The starting design was a nanobody modelled against a DUF1330 domain-containing protein from Alphaproteobacteria. Every complex described here was computed, and every binding outcome is a prediction drawn from those models rather than a measurement.

Target sequence: MTALQPSPDQIAAFLKADMDEPVCMVNLLKFRAEAAYDAGTPEAAEGLTGQAAYARYGAGVSKVFKKIGAKPVYFAPVQRFMIGTGDWDAVALAWYPSRRVFLEMPQRDDYRAIHYHRDAGLLHQDLIETTPGAI

Starting nanobody: QVQLVESGGGLVQAGGSLRLSCAASGRLDNLIAMGWFRQAPGKEREFVAVVWPDDGSTDYAHSVKGRFTISRDNAKNTVYLQMNSLKPEDTAVYYCAVLGYFGRGVLALYWGQGTQVTVSS

Co-folded model of the target and the binder:
């Protein structure tokens, strides 16, 4: 099942949790074959793949992470499923110092300036909240 | 962007009541939920109450259930928190919060500046 946004139950559970506790978000990413930039943007004529567009988002959000104290933990393409099944192109792990920082990030002007690359590149995702482990 | 302005805080005796208001302005087309959090000195900011505008359903932190009521004015972008049977433990800065979508599946939480509630014994 593909999803583009969380359900009300997922949101309620997240809001009731400790807003100051750190989280590591696991992203399972499926990219568009061709990037879907809005007409009239410079990128609409560039012929980018979805993966290339998402990479531009990744470069931009890395700068935002430094300002808010978040960290990229891991990013890699999916080679194969060794057990189970799925259809994902990449895995990205990002650590945030708190649930509150995670939810506040999208209101920042510097985030908003580069977010459109994500919408252009990403077909869908699963976003999985984890508690940071001992590793 | 969304701007939030709280009002209604103040000093009240234990057992008393207060009604907090939060007026939201700006672009609210992607509004998911409105709510209240609070932060006591030296403590973490904690969830208090939320209302879901789509169906009017509500939810509460266990510590305030039965004493606090969240409500929304359908004609305005205003959320209220009726606080009854107040205890000294309810002393905190109360923050209005609005949750909305930004882009495709990105949640954004907006905070007000907060209003002080002090409950004296």
């Amino acid at each position: 099942m593909t999803a583009l946004q969380p359900s009300p139950d997922q949101i309620a559970a997240f809001l009731k949790a400790d807003m100051d506790e750190p989280v590591c978000m696991v992203n399972l990413l499926k990219f568009r074959a061709e990037a879907a930039y809005d007409a009239g943007t410079p990128e609409a004529a560039e012929g980018l793949t979805g993966q290339a567009a998402y990479a531009r988002y990744g470069a931009g959000v890395s700068k935002v992470f430094k300002k808010i104290g978040a960290k990229p933990v891991y990013f890699a393409p999916v080679q194969r499923f060794m057990i189970g099944t799925g259809d994902w192109d990449a895995v990205a792990l990002a650590w945030y110092p708190s649930r509150r920082v995670f939810l506040e990030m999208p209101q920042r002007d510097d985030y908003r300036a580069i977010h459109y690359h994500r919408d252009a590149g990403l077909l869908h995702q699963d976003l999985i909240e984890t508690t940071p482990g001992a590793i | 962007q969304v701007q939030l302005v709280e009002s209604g805080g103040g000093l009240v005796q234990a057992g008393g009541s207060l009604r907090l208001s939060c007026a939201a302005s700006g672009r609210l087309d992607n509004l998911i939920a409105m709510g209240w959090f609070r932060q006591a000195p030296g403590k973490e900011r904690e969830f208090v109450a939320v209302v879901w505008p789509d169906d009017g359903s509500t939810d509460y932190a266990h510590s305030v259930k039965g004493r606090f009521t969240i409500s929304r004015d359908n004609a305005k972008n205003t959320v209220y928190l009726q606080m009854n049977s107040l205890k000294p433990e309810d002393t905190a800065v109360y923050y209005c919060a609005v949750l909305g979508y930004f882009g495709r599946g990105v949640l954004a939480l907006y905070w007000g500046q907060g209003t002080q509630v002090t409950v004296s014994s």

Residues are numbered sequentially along each chain, without an antibody numbering scheme. The nanobody's framework residues Phe37 and Phe47 lay against target Leu15, and its Asp59 formed a salt bridge with target Lys16. Its CDR3 loop reached across the target's helical surface from Leu103 to Asp119. Each trial made one or more swaps in the incumbent, the best design so far, and was compared with it.

The first trial made A108M in CDR3, where the alanine rested on target Pro106. Predicted binding went down sharply, and no reliable complex emerged. The space beside the proline was probably too shallow for methionine's long side chain.

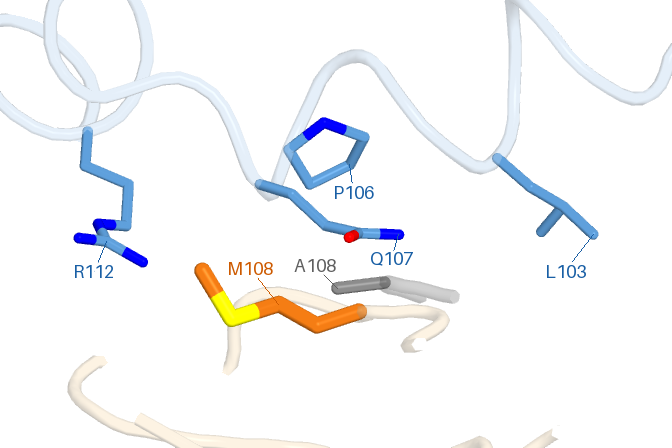
A108M near target Pro106 and Gln107, with the old side chain gray, the new one orange and target residues blue. Dashes in these pictures mark polar contacts in a single prediction; only those that persist from model to model count as bonds in the text.

The next swap, V106L, replaced a CDR3 valine that sat against target Pro106 and His115. On this prediction, it would make binding much weaker, and the variant could not be placed with confidence. Leucine is also hydrophobic but branches farther from the backbone, suggesting that shape mattered here.

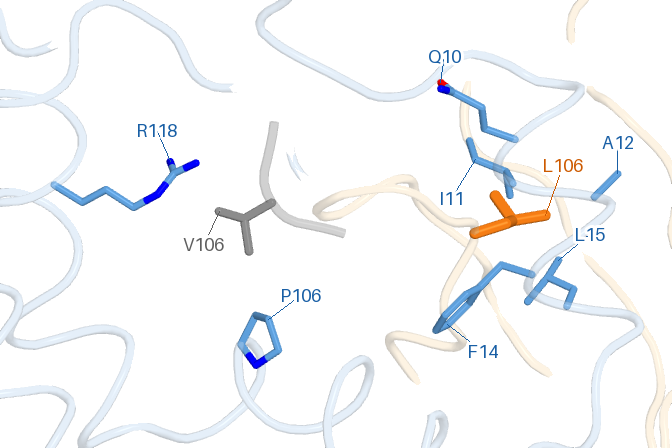
V106L overlaid on the earlier pose, near target Pro106 and Arg118.

R104K, V106E and A108T were then made together. Binder Arg104 hydrogen-bonded to the backbone of target Leu122 and Leu123, while binder Val106 and Ala108 both touched target Pro106. Our calculations indicated that the set strongly disfavored complex formation, leaving no dependable model. Lysine lacks arginine's spread of hydrogen-bond donors, and the other swaps brought bulk and polarity to the proline, so any could have contributed.

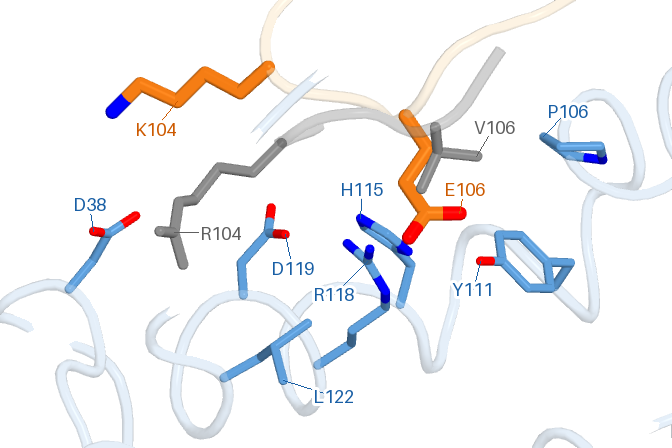
R104K and V106E overlaid on the earlier pose, near target Pro106, Asp119 and Leu122.

Another trial paired I32T with L107Q. The CDR1 isoleucine only grazed target Ile11, whereas the CDR3 leucine nestled against target Pro6, Ile11 and Leu103. Predicted binding fell steeply, with no convincing arrangement of the chains. A polar amide would plausibly suit that hydrophobic patch poorly, although the swaps were not separated.

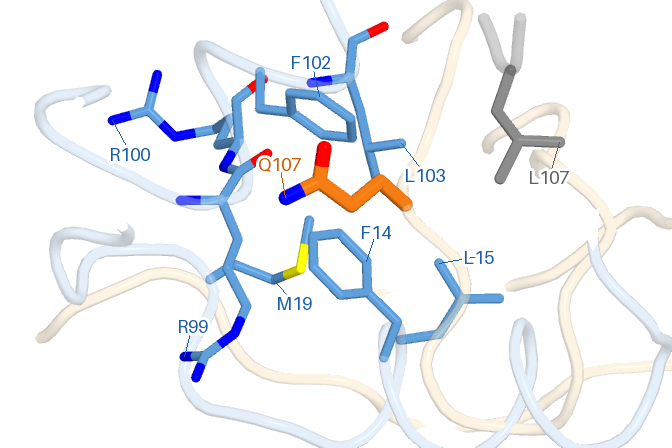
L107Q overlaid on the earlier pose, near target Leu15 and Leu103.

R104Q and Y110H changed the arginine that gripped the target's backbone and a CDR3 tyrosine that lay on target Gln107 and hydrogen-bonded to target Arg112. By this prediction, binding would be far weaker, and the pose became uncertain. Both replacements were shorter and may have fallen short of their partners.

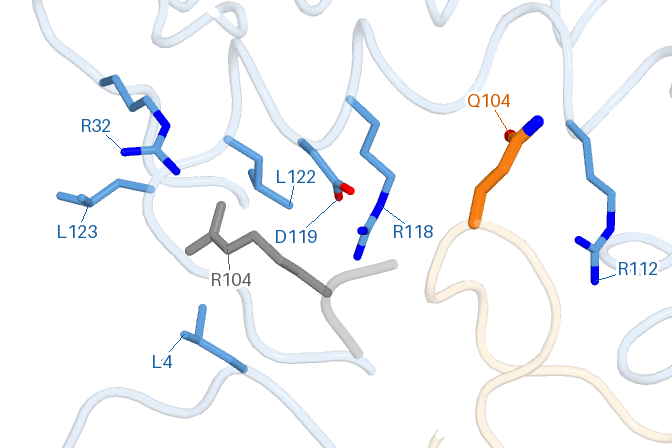
R104Q overlaid on the earlier pose, near target Asp119, Leu122 and Leu123.

L109E altered a CDR3 leucine that rested on target Leu103, with its backbone hydrogen-bonded to that residue and to target Gln107. The calculations weighed heavily against complex formation and gave no trustworthy placement. Glutamate could in principle keep the backbone bonds, so the likelier cost was a charge pressed against a hydrophobic surface, near target Glu104.

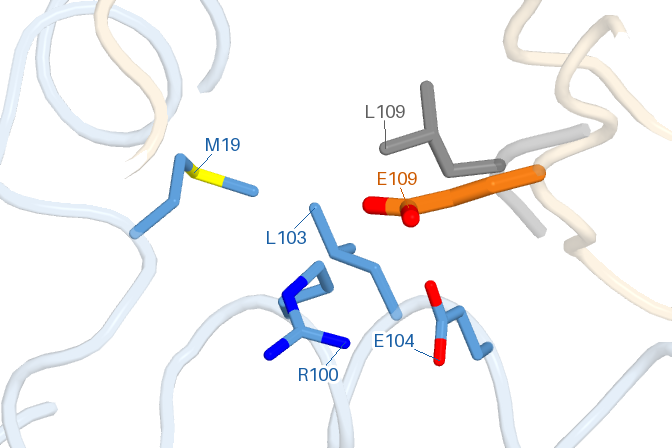
L109E overlaid on the earlier pose, near target Leu103 and Glu104.

G103D and V106I came next. The CDR3 glycine brushed target His115 and Asp119, and the valine lay on target Pro106 and His115. Predicted binding went down, though a complex still formed. The isoleucine kept the valine's partners and added target Arg112, which the aspartate scarcely reached. However, binder Tyr101 lost its hold on target Pro6, and binder Phe102 left target Tyr111. Added bulk or lost glycine flexibility may have shifted the loop.

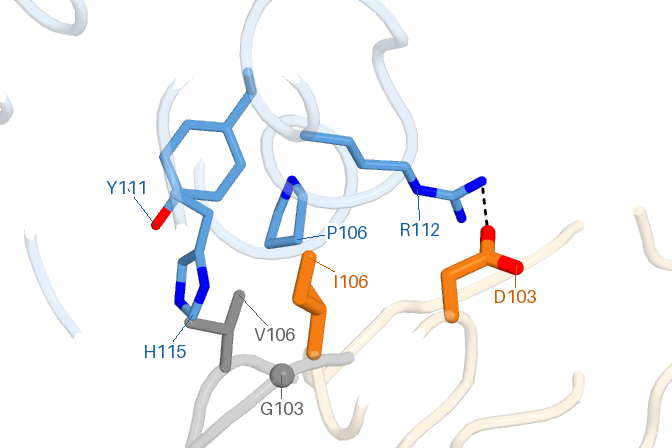
V106I and G103D near target Pro106, Arg112 and His115, with the old binder overlaid on the new pose.

In CDR2, W52F replaced a tryptophan that lay against target Ile11 and Ala12. On this prediction, the swap would make binding stronger, and the variant became the incumbent. Phenylalanine settled against target Pro8 and Ile11, and binder Val106 gained contact with target Arg118. The smaller ring may have seated the nanobody better, even though binder Arg45 and Tyr101 lost hydrogen bonds to target Asp20 and Pro6, respectively.

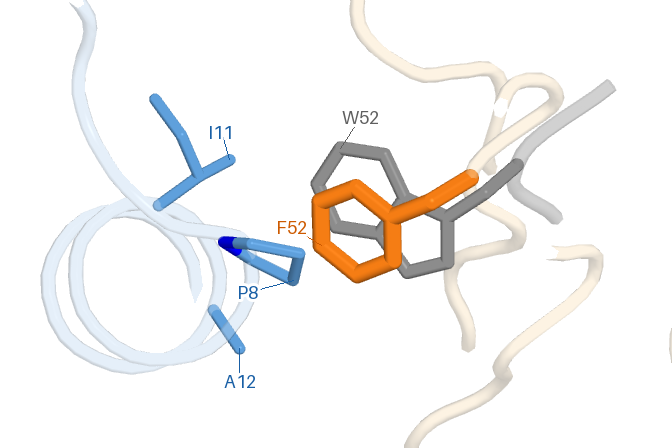
W52F beside target Pro8, Ile11 and Ala12.

R104G and A108H were applied to this design, replacing the arginine bonded to target Leu122 and Leu123 and the alanine on target Pro106. Our calculations indicated that the pair greatly disfavored association, and no credible complex resulted. Glycine offered no side chain for those bonds, and histidine may have crowded the proline.

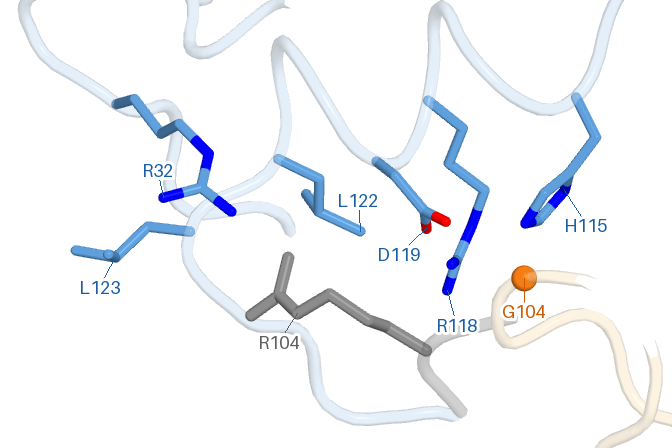
R104G overlaid on the earlier pose, near target Asp119, Leu122 and Leu123.

The following trial combined F52W, R104K and V106L. These changed the ring on target Pro8 and Ile11, the backbone-binding arginine, and the valine now touching target Pro106, His115 and Arg118. Predicted binding dropped markedly, without a settled pose. Tryptophan had been compatible with the starting complex, whereas V106L alone had disrupted it, making the leucine a likely contributor.

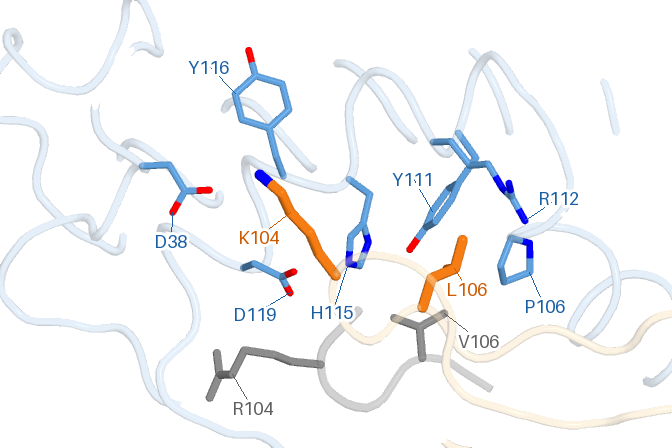
R104K and V106L overlaid on the earlier pose, near target Pro106, His115 and Asp119.

F52L, L109Y and Y110S together altered the binder's contacts with target Pro8 and Ile11, with Leu103, and with Gln107 and Arg112, respectively. Binding was predicted to be much weaker, and the model could not position the nanobody reliably. Two aromatic surfaces had been removed and a bulky ring introduced, but their effects could not be disentangled.

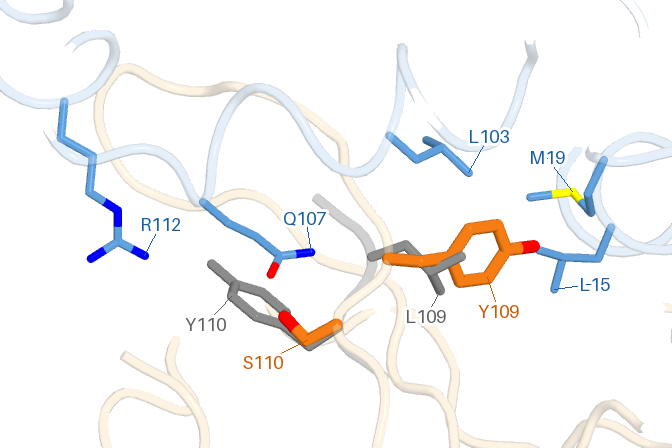
L109Y and Y110S overlaid on the earlier pose, near target Leu103, Gln107 and Arg112.

F102Y and G105S each added a hydroxyl to CDR3. The phenylalanine lay against target Pro106, Tyr111, Arg112 and His115, while the glycine made only glancing contact with target Arg118 and Gln125. Our calculations indicated that the pair favored complex formation, and both swaps were carried forward. Tyrosine kept the ring's partners, and serine hydrogen-bonded to Arg118 and, through its backbone, to Gln125. These bonds may have outweighed losses elsewhere, including the backbone bond from binder Arg104 to target Arg118, but neither swap was tested alone.

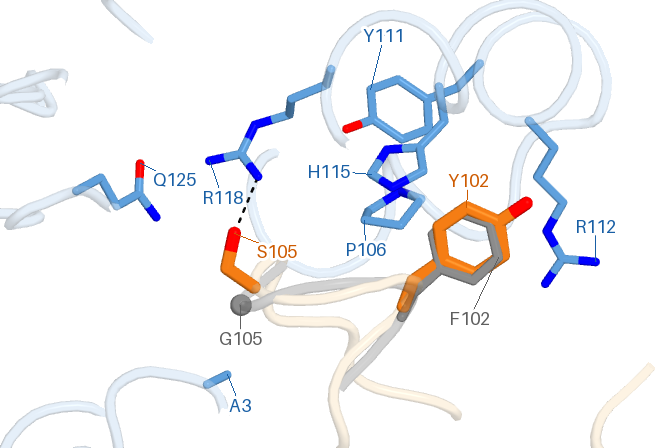
F102Y and G105S among target Tyr111, His115, Arg118 and Gln125.

D29F and N30S, at CDR1 positions with no persistent target contact, were tried with A108M, at the alanine on target Pro106. Predicted binding went down severely, leaving the complex undefined. A108M had done the same by itself, so crowding at the proline was a sufficient explanation, and little was learned about CDR1.

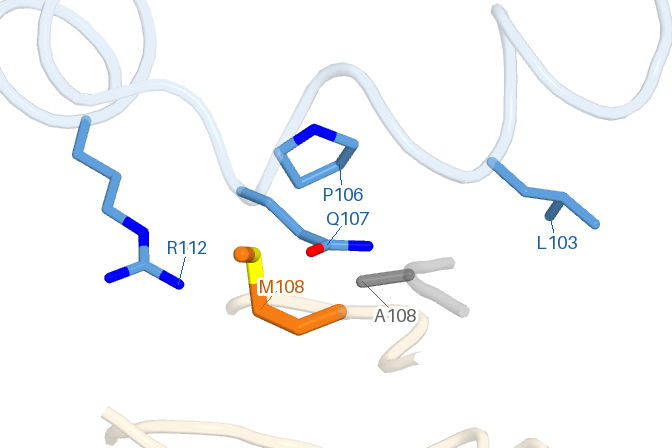
A108M overlaid on the earlier pose, near target Pro106 and Gln107.

P53A, Y102L and V106D followed. The CDR2 proline had no lasting target contact, the tyrosine lay on target Pro106, Tyr111, Arg112 and His115, and the valine touched target Pro106, His115 and Arg118. On this prediction, the swaps would make binding far weaker. The alanine stayed clear of the target, and the leucine kept the tyrosine's partners. Aspartate gained hydrogen bonds to Tyr111 and His115 and a salt bridge with Arg118, but left Pro106. Stripping water from its charge may have cost more than those bonds repaid.

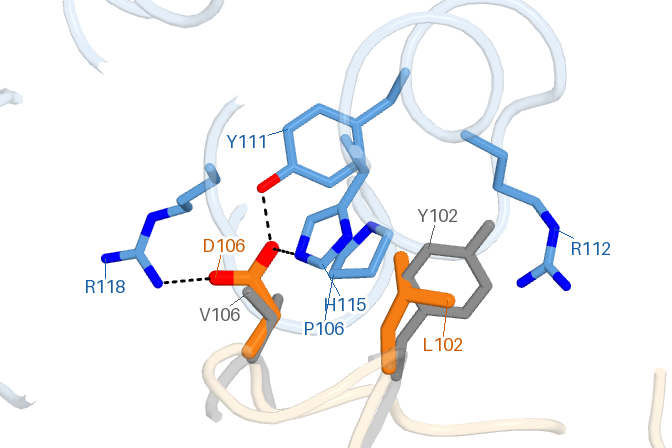
Y102L and V106D among target Pro106, Tyr111, His115 and Arg118.

N30S and G100K, at CDR1 and CDR3 positions lacking steady target contact, were combined with V106T, at the same valine on target Pro106, His115 and Arg118. The calculations favored complex formation, and this variant became the incumbent. Threonine kept contact with Pro106, took up the contact with target Tyr111 that binder Tyr102 lost, and hydrogen-bonded to His115 and Arg118. A valine-like shape bearing a neutral hydroxyl plausibly suited this partly polar site. The serine and lysine remained off the target, although indirect contributions could not be excluded.

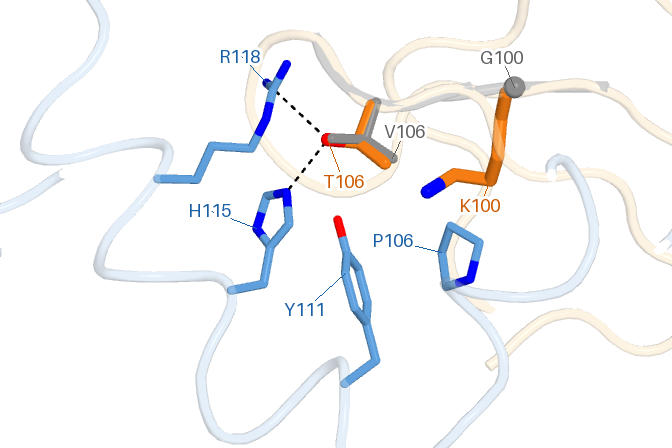
V106T and G100K, shown with target Pro106, Tyr111, His115 and Arg118.

Y102L was then made alone, replacing the ring that now touched target Pro106, Arg112 and His115. Predicted binding stayed about level, and the incumbent was retained. Leucine covered the same residues and also reached target Tyr111. Elsewhere, binder Arg104 gained a backbone bond to target Gln5, while binder Ser105 lost its bond to target Gln125 and binder Val50 left target Leu15. The position apparently needed hydrophobic bulk more than an aromatic ring.

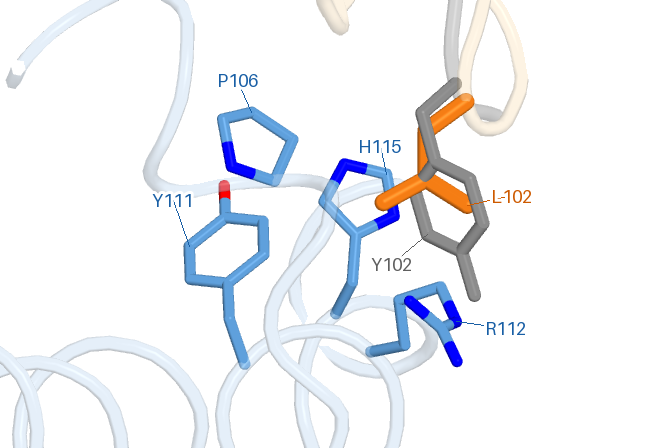
Y102L beside target Pro106, Tyr111, Arg112 and His115.

Y102L was next paired with T106D, which replaced the threonine lying on target Pro106 and bonded to target His115 and Arg118. By this prediction, binding would be much weaker. Aspartate again bridged to Arg118 and bonded to target Tyr111 and His115 while leaving Pro106, and binder Arg104 lost its bond to target Leu122. Since Y102L alone had been neutral, the decline pointed to the aspartate, probably through its buried charge and lost packing.

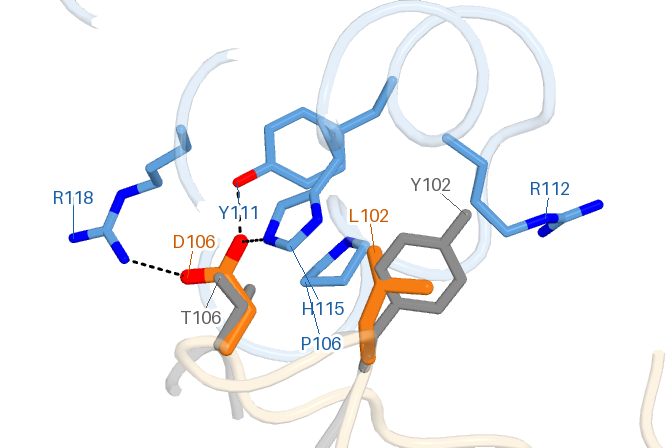
T106D and Y102L among target Pro106, Tyr111, His115 and Arg118.

D54E, at a CDR2 aspartate that skimmed target Gln5, was combined with T106D, at that same threonine. Our calculations indicated that the pair disfavored complex formation, so neither swap was kept. The glutamate found no steady partner, and the aspartate once more traded Pro106 for the salt bridge with target Arg118. Binder Val50 and Ser105 also lost their contacts with target Leu15 and Gln125, respectively. The contacts did not explain why this decline was milder than the preceding one.

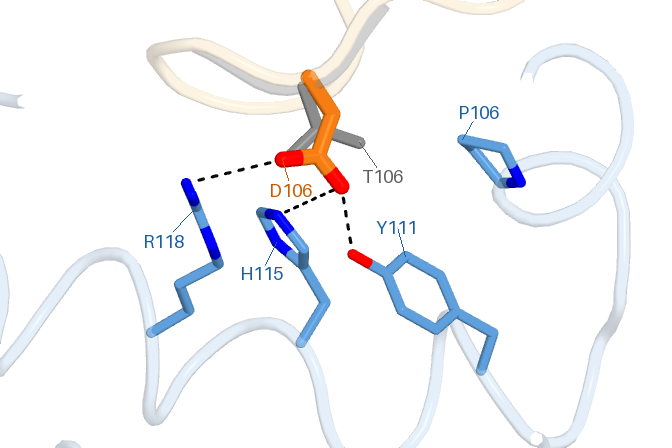
T106D beside target Pro106, Tyr111, His115 and Arg118.

The best design overall carried N30S, W52F, G100K, F102Y, G105S and V106T. It was predicted to bind far better than the starting nanobody, with a confidently modelled interface.

Best design: QVQLVESGGGLVQAGGSLRLSCAASGRLDSLIAMGWFRQAPGKEREFVAVVFPDDGSTDYAHSVKGRFTISRDNAKNTVYLQMNSLKPEDTAVYYCAVLKYYGRSTLALYWGQGTQVTVSS

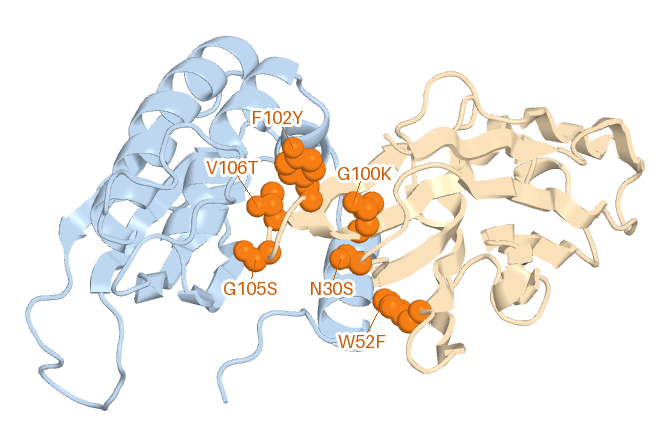
The whole final complex, with the target pale blue, the binder pale orange and side chains that differ from the start as orange spheres.

Taken together, the predictions favored a binder that covered the target's hydrophobic patches with closely sized side chains and met its polar groups with well-placed hydrogen bonds. On the helix carrying target Pro8, Ile11 and Leu15, they preferred phenylalanine to tryptophan at binder position 52, alongside the untested Phe37, Phe47 and Asp59 contacts. In CDR3, they favored a sizeable, largely hydrophobic residue at 102, either tyrosine or leucine, with alanine at 108 against target Pro106 and leucine at 109 against target Leu103. Around target His115, Arg118 and Gln125, they favored small, neutral hydroxyl residues, serine at 105 and threonine at 106, although each arrived with other swaps. Binder Arg104, Leu107 and Tyr110 appeared worth keeping, since every variant replacing them fared far worse, though none did so in isolation. The clearest things to avoid were extra bulk at 106 or 108 and a negative charge at 106 or 109, even where that charge could form a salt bridge.